# Editing a minibinder against a Natronosalvus DUF7344 protein

The target is a DUF7344 domain-containing protein from Natronosalvus.

Target sequence: MSSEPNPPDKVLLAIASEQRRIILRTLEFADEEAMEMDALADRVAEALRNTDRADSEHRKRVRTALHHVHLPKLEACGMVVRDPETNRIRNATGDLGQELLTVLESYETQV

Starting binder: MKKFDFSSLKLSPSARRTLRYYAETSLKNQEKYKEIDDEDDDDDDKEFYKSLKDGLIKFLKELKN

Backbone model:
């Protein structure tokens, strides 16, 4: 998987979700090479509410969706890699996918 | 509902090549990936995907001119 680019159609399907776009951007710009799952979920929850303070129910819902829905989808298409021993998540989107996310972000934030 | 008009953005040459790549490859494979297995994705996410694909196709057509 690491020796070839992610299939473009799978990339488009994966980034259709706002939460998955936030997950990938969070992993790309994190200070660490791999993020602990709970830390990733907290950062995603904050991004969805556009605040650094989110209530516990919101964080719980984001954690549940991330664990059961979003990370499995991203892992299945090769855009993230989960370390089975540490349960940490690494970005594996690749340069082309990251540039696409950057273009979409500039479009999403234009007034 | 958002509609993508990539031709109206000021894109770097690298970004234009990347969009062309995704547009050309997505168009080649569109019937293969036509069925979306995303019962877990909400309606806004499904609409985003459709709008993104439509925008890429439009962008590609405008490049040929």
């Amino acid at each position: 998987m690491s020796s070839e680019p992610n299939p473009p159609d799978k990339v488009l399907l994966a980034i259709a979700s706002e939460q998955r776009r936030i997950i990938l951007r969070t992993l790309e710009f994190a200070d660490e090479e791999a993020m602990e799952m709970d830390a990733l979920a907290d950062r995603v929850a904050e991004a969805l509410r556009n605040t650094d303070r989110a209530d516990s129910e919101h964080r719980k819902r984001v954690r549940t969706a991330l664990h059961h829905v979003h990370l499995p989808k991203l892992e299945a298409c090769g855009m993230v890699v989960r370390d089975p021993e540490t349960n940490r998540i690494r970005n594996a989107t690749g340069d082309l996918g990251q540039e696409l996310l950057t273009v979409l972000e500039s479009y999403e934030t234009q007034v | 509902m958002k509609k993508f008009d990539f031709s109206s953005l000021k894109l770097s040459p690298s970004a234009r090549r990347t969009l062309r790549y995704y547009a050309e490859t997505s168009l080649k494979n569109q019937e293969k990936y036509k069925e979306i297995d995303d019962e877990d994705d909400d309606d806004d996410d499904k609409e985003f995907y459709k709008s993104l694909k439509d925008g890429l196709i439009k962008f590609l057509k405008e490049l040929k001119n």

All structures and binding effects here are computed estimates that await experimental confirmation.

## 1. D45N

Q: Which better describes the D45N variant: a stronger predicted binder than the starting design, or a weaker one?

A: Neither; it is about equivalent, so the start remains the running best. In the binder's third helix, asparagine still rests against target A16 and S17 but loses aspartate's hydrogen bond to the target's E18 backbone. That bond appears dispensable here.

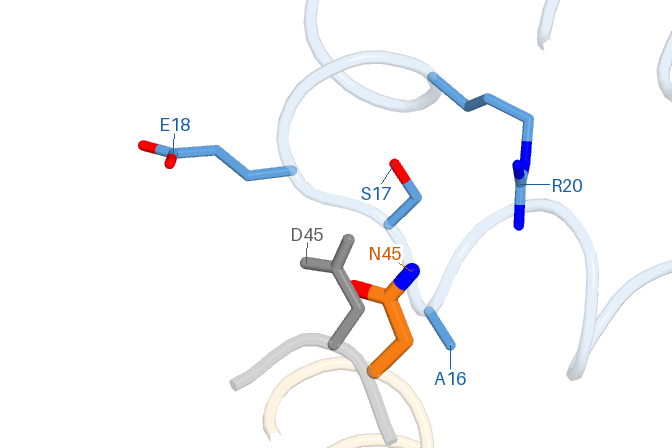
D45N, with the old side chain gray, the new one orange, and target A16, S17, E18 and R20 blue. Here and below, any dashes link polar atoms that lie close in one sampled model; the text counts only contacts that most of the models share.

## 2. L19A

Q: Can I order L19A without expecting to lose binding?

A: No, predicted binding drops. L19, in the binder's first helix, lies against target V103, whereas alanine makes no lasting contact. A methyl group is probably too short to cover this hydrophobic spot.

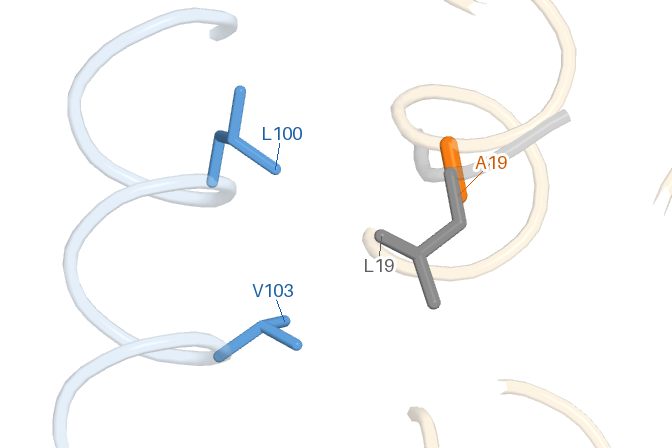
L19A beside target L100 and V103.

## 3. K2I+I36Q

Q: Could you tell me whether K2I+I36Q tends to improve or spoil predicted binding?

A: It improves it, and this variant becomes the running best. Near the binder's N-terminus, I2 packs against target E108, which lysine only grazed, and binder F48 now reaches it too. In a later loop, Q36 gives up isoleucine's contact with target L13. The added packing may outweigh that loss, but neither edit is tested alone.

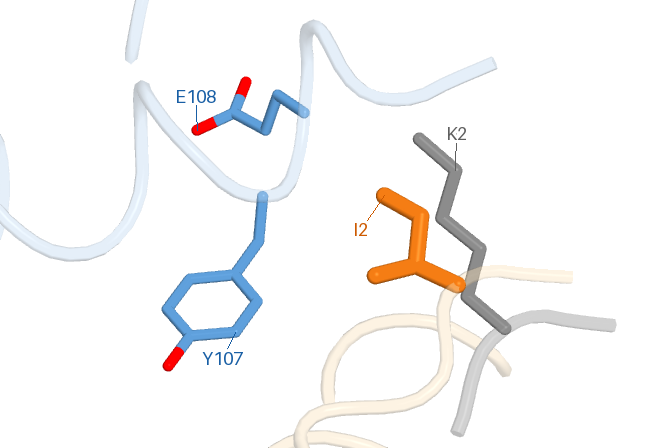
K2I beside target Y107 and E108.

## 4. K3M+S14R+T18I+D41Q

Q: Suppose someone swaps in K3M+S14R+T18I+D41Q. Would that be an upgrade for binding?

A: No, a predicted downgrade. The first-helix edits remove the hydrogen bonds from binder S14 and T18 to target E99, and neutral Q41 loses the loop's salt bridge to target R20. Binder M3, like lysine, only brushes target Y107. The lost polar pairings plausibly explain the drop.

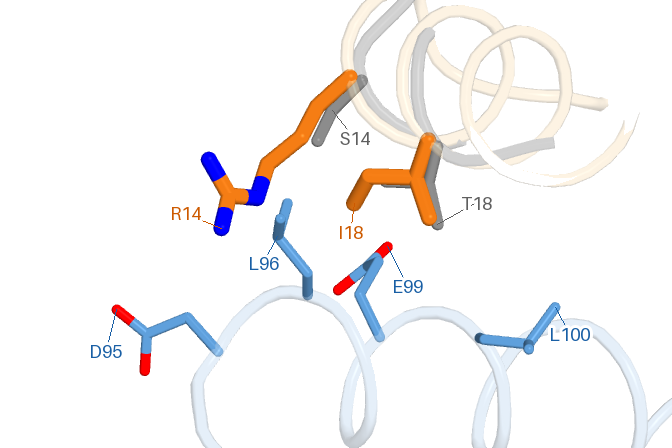
T18I and S14R beside target D95, L96, E99 and L100.

## 5. D5Y

Q: Is binding better after D5Y, or not?

A: Not better; it is predicted to be about unchanged, and the edit is not kept. This binder loop residue hydrogen-bonds to target Y107 through its backbone, which either side chain allows.

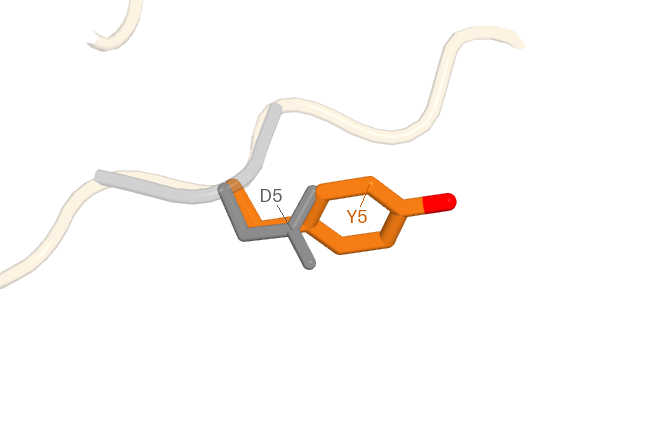
D5Y, with no target residue close enough to draw.

## 6. T18V+A23G

Q: Is T18V+A23G a stronger predicted binder than the running best, or a weaker one?

A: A far weaker one. Valine lacks threonine's hydroxyl, and binder position 18 loses its hydrogen bond to target E99 and its packing against E99 and L100. The binder shifts, and its S14 and A15 also release target E99. Binder position 23 has no stable contact either way, but glycine may loosen the first helix.

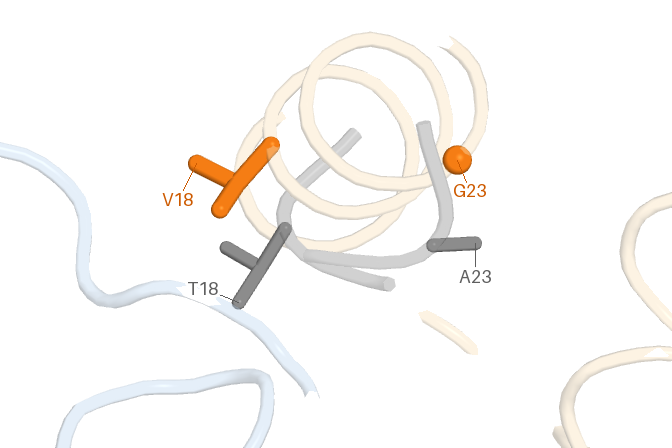
T18V and A23G, with the old binder laid onto the new pose and no target residue close enough to draw.

## 7. D42S

Q: Can I order D42S without worrying about losing binding?

A: Yes, binding is expected to hold steady, though the edit is not carried forward. Neither residue at this binder loop position engages the target steadily, so this charge seems unnecessary.

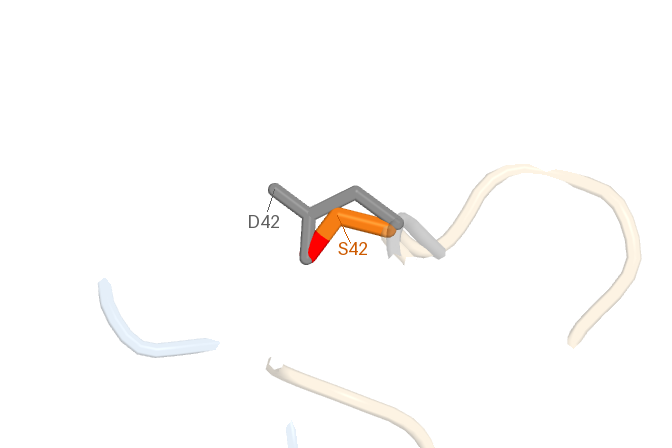
D42S, with no target residue near enough to show.

## 8. F4Y+L9Y+T18S+S26V

Q: Please let me know whether F4Y+L9Y+T18S+S26V tends to improve or spoil binding.

A: It is predicted to spoil it. Both loop tyrosines retain contact with target Y107, and V26 only skims target L12. Binder S18 hydrogen-bonds to the backbone of target L96 and L100 instead of to E99, which also loses its bond from binder A15. A looser hold on E99 may contribute, though no edit is isolated.

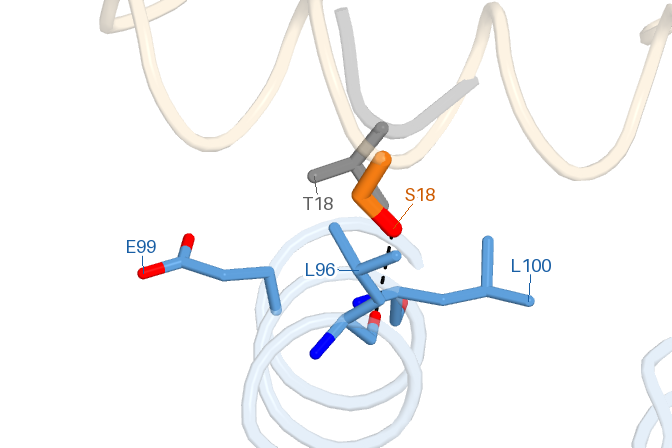
T18S beside target L96, E99 and L100.

## 9. F4I

Q: Suppose someone swaps in F4I. Is that an upgrade?

A: No, computed binding is worse. In the binder's N-terminal loop, F4 spans target L104 and Y107, while isoleucine reaches only Y107. Binder L19 and F48 also lose target V103 and E108, respectively. The broad ring probably covers this patch better than a shorter, branched chain.

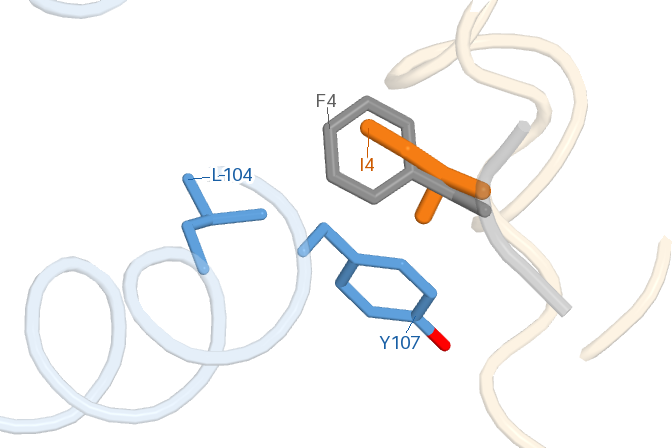
F4I beside target L104 and Y107.

## 10. K3R+F4V+L11I+D38E

Q: Is binding better after K3R+F4V+L11I+D38E, or not?

A: Not; it is predicted to be worse. Binder V4 keeps target L104 but loses Y107, again suggesting that a small branched residue cannot span both. Binder E38 keeps its charge yet loses the salt bridge to target K73, so length may matter. The other two loop positions had only marginal contacts.

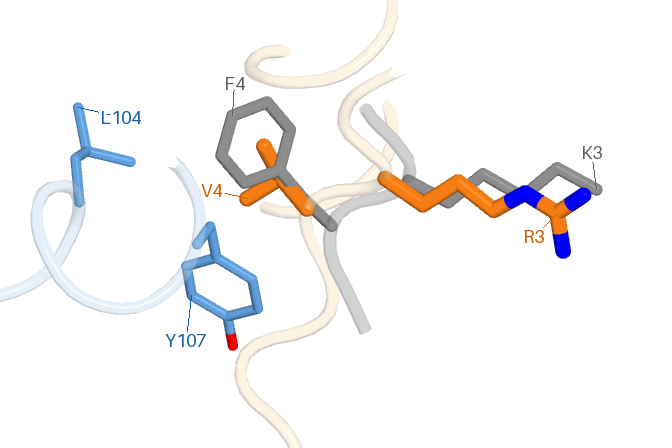
F4V and K3R beside target L104 and Y107.

## 11. S26M+L52V

Q: Which better describes S26M+L52V: stronger or weaker in predicted binding than the running best?

A: Weaker. M26 in the first helix gains packing against target L12, but V52 in the third helix loses it, keeping only target L104. Binder Y22 also parts from L12. Methionine apparently cannot make up for the coverage lost around this leucine.

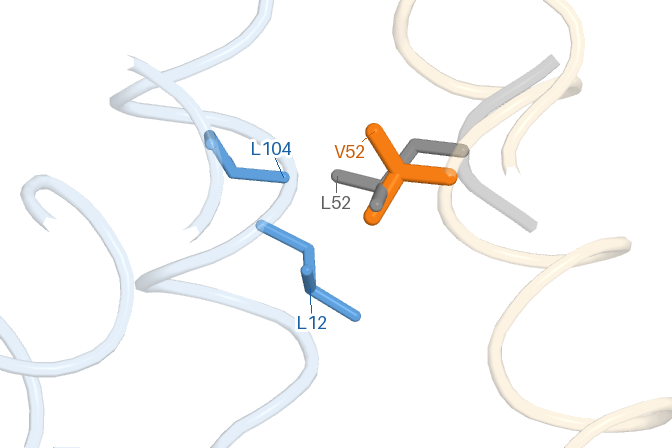
L52V beside target L12 and L104.

## 12. D5Y+L9K+D44A+L56I

Q: Can I order D5Y+L9K+D44A+L56I without losing binding?

A: No, binding is expected to drop. Binder K9 loses leucine's contact with target Y107, and binder T18 loses its hydrogen bond to target E99. Binder Y5 keeps its backbone bond, I56 still meets target L12, and position 44 stays off the interface. The losses may explain the result without identifying the edit responsible.

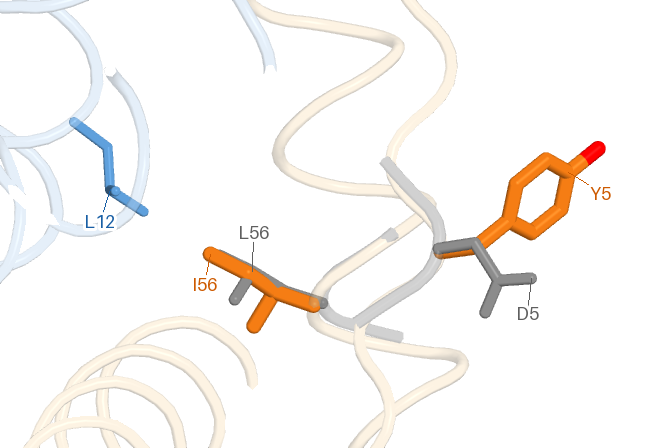
D5Y and L56I, with target L12.

## 13. F6L+A15L+D38Q+D45N

Q: Could you say whether F6L+A15L+D38Q+D45N tends to improve or spoil predicted binding?

A: It spoils it. Binder F6 sat against target L104 and Y107, whereas leucine only grazes V103 and Y107. Binder L15 adds packing, but positions 14, 15 and 18 all lose their hydrogen bonds to target E99, which binder S12 picks up. The two amides forfeit the salt bridge to target K73 and the bond to target E18. Several losses probably add up.

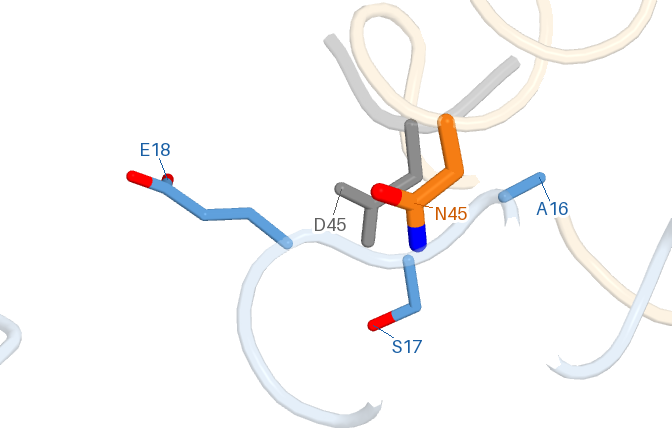
D45N beside target A16, S17 and E18.

## 14. L9K+S26I+E39P+K53L

Q: Suppose someone swaps in L9K+S26I+E39P+K53L. Would binding get an upgrade?

A: Yes, a predicted upgrade, and all four edits enter the running best. Binder K9 now lies along target Y107 and hydrogen-bonds to target S106, while I26 packs against target L12, which serine hardly reached. Binder P39 and L53 make little or no contact. L9K and added bulk at position 26 also appear in variants 12 and 11, so any benefit seems to depend on context.

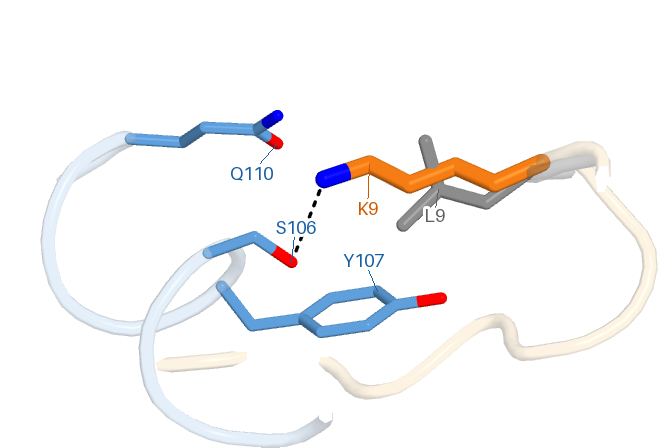
L9K beside target S106, Y107 and Q110.

## 15. F4N+L11Q+D37L+L52F

Q: Is binding better after F4N+L11Q+D37L+L52F, or not?

A: Not; it is modelled as far worse. Small, polar N4 scarcely reaches target L104 and Y107, and neighboring binder D5 loses its backbone bond to Y107. Loop residues Q11 and L37 offer little contact. Binder F52 adds target I15 and L100 to its partners, a reminder that wider contact at one site need not rescue a variant.

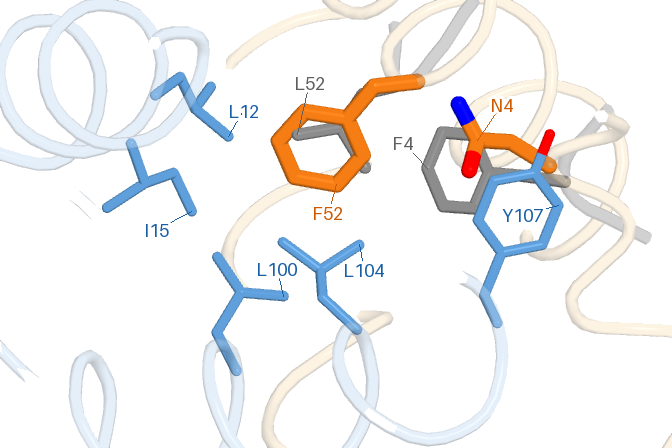
L52F and F4N beside target L12, I15, L100, L104 and Y107.

## 16. L19F+D45F

Q: Is L19F+D45F predicted to bind more strongly than the running best, or more weakly?

A: Far more weakly. Binder F19 adds contact with target L100, which binder T18 loses. F45 adds target L13 but cannot hydrogen-bond to target E18. Since D45N shed that bond harmlessly, the contacts do not explain so large a drop; crowding by the rings is one possibility.

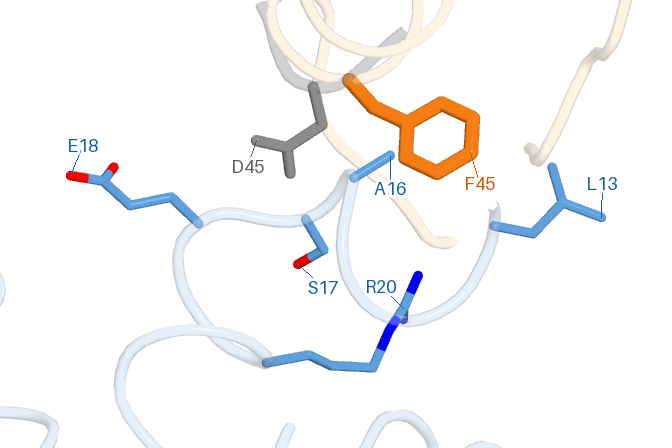
D45F beside target L13, A16, S17, E18 and R20.

## 17. T25A

Q: Can I order T25A without worrying about losing binding?

A: Yes, predicted binding improves, and the edit joins the running best. Alanine preserves the first helix's contact with target P8. In the second helix, binder K32 gains a salt bridge to target D9, and Y33 a hydrogen bond to its backbone. A smaller, helix-favoring residue may let this region settle closer.

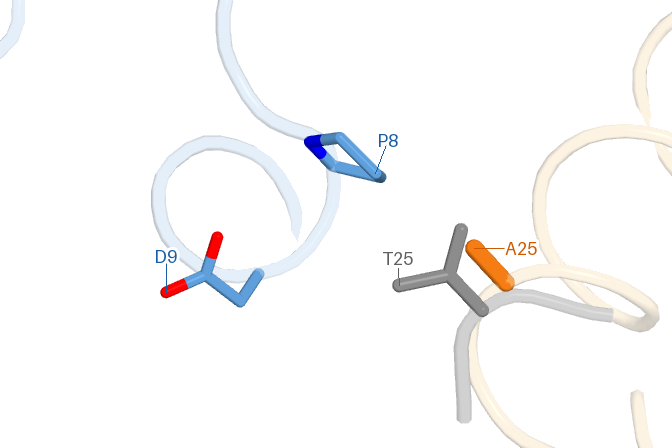
T25A beside target P8 and D9.

## 18. Y49F

Q: I would appreciate knowing whether Y49F tends to improve or spoil binding.

A: It is predicted to spoil it. This third-helix ring still covers target L12, L13 and A16, so its own contacts give no explanation. Removing the hydroxyl may act indirectly: binder Y33 leaves target L12 and moves its hydrogen bond from the backbone of target D9 to the side chain.

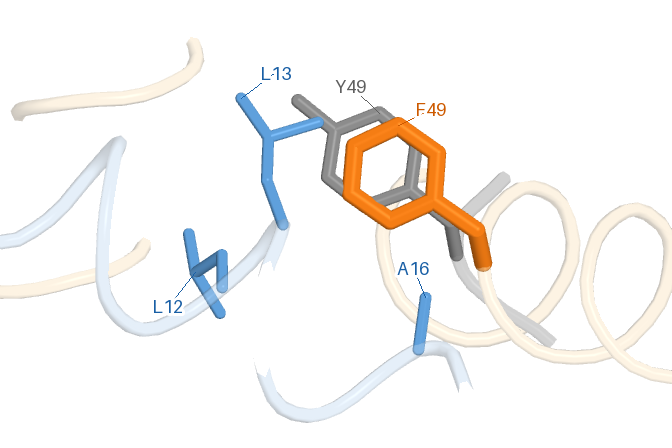
Y49F beside target L12, L13 and A16.

## 19. Y33H+D40S

Q: Suppose someone swaps in Y33H+D40S. Would that be an upgrade?

A: No, a computed downgrade. Binder H33 still touches target D9 but loses tyrosine's bond to that backbone and its packing against target L12. In the loop, S40 replaces the salt bridge to target K73 with a hydrogen bond and leaves target V69. Either shortened side chain could be responsible.

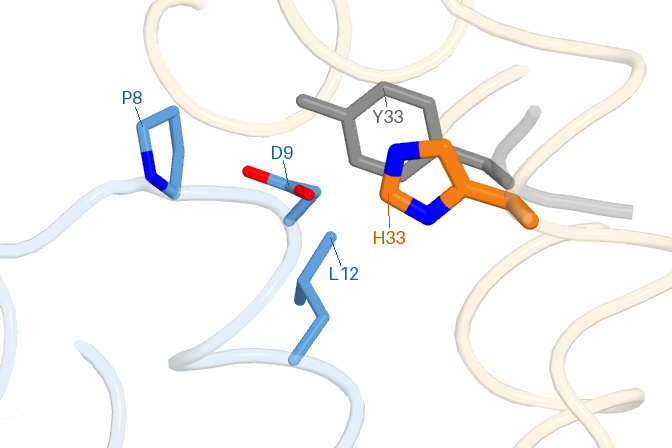
Y33H beside target P8, D9 and L12.

## What this target wants from a binder

The overall best is variant 17, which carries K2I+L9K+T25A+S26I+I36Q+E39P+K53L. It is predicted to bind far better than the start, with a confidently modelled interface.

Final binder: MIKFDFSSKKLSPSARRTLRYYAEAILKNQEKYKEQDDPDDDDDDKEFYKSLLDGLIKFLKELKN

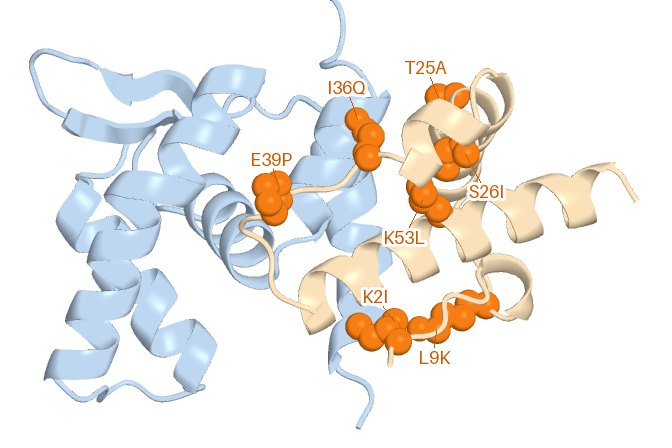
The final complex, with the target pale blue, the binder pale orange and side chains that differ from the start as orange spheres.

The predictions favor hydrophobic cover over two target patches. Target V103, L104 and Y107 suit aromatic rings at binder positions 4 and 6 and leucine at 19. The patch around target P8, L12 and A16 is covered by binder Y22, I26, Y33, F48, Y49 and L52. Single edits support small alanine over threonine at 25 and tyrosine over phenylalanine at 49.

The favored designs also pair the target's charged residues: binder S14, T18 and the A15 backbone with target E99, binder K32 with target D9, and binder aspartates 38, 40 and 41 with target R20 and K73. None of these binder residues is edited alone, so their individual worth is less certain.

The predictions argue against shrinking binder F4 or L19 and, less directly, against removing the T18 hydroxyl, neutralizing the paired aspartates, or placing phenylalanine at both 19 and 45.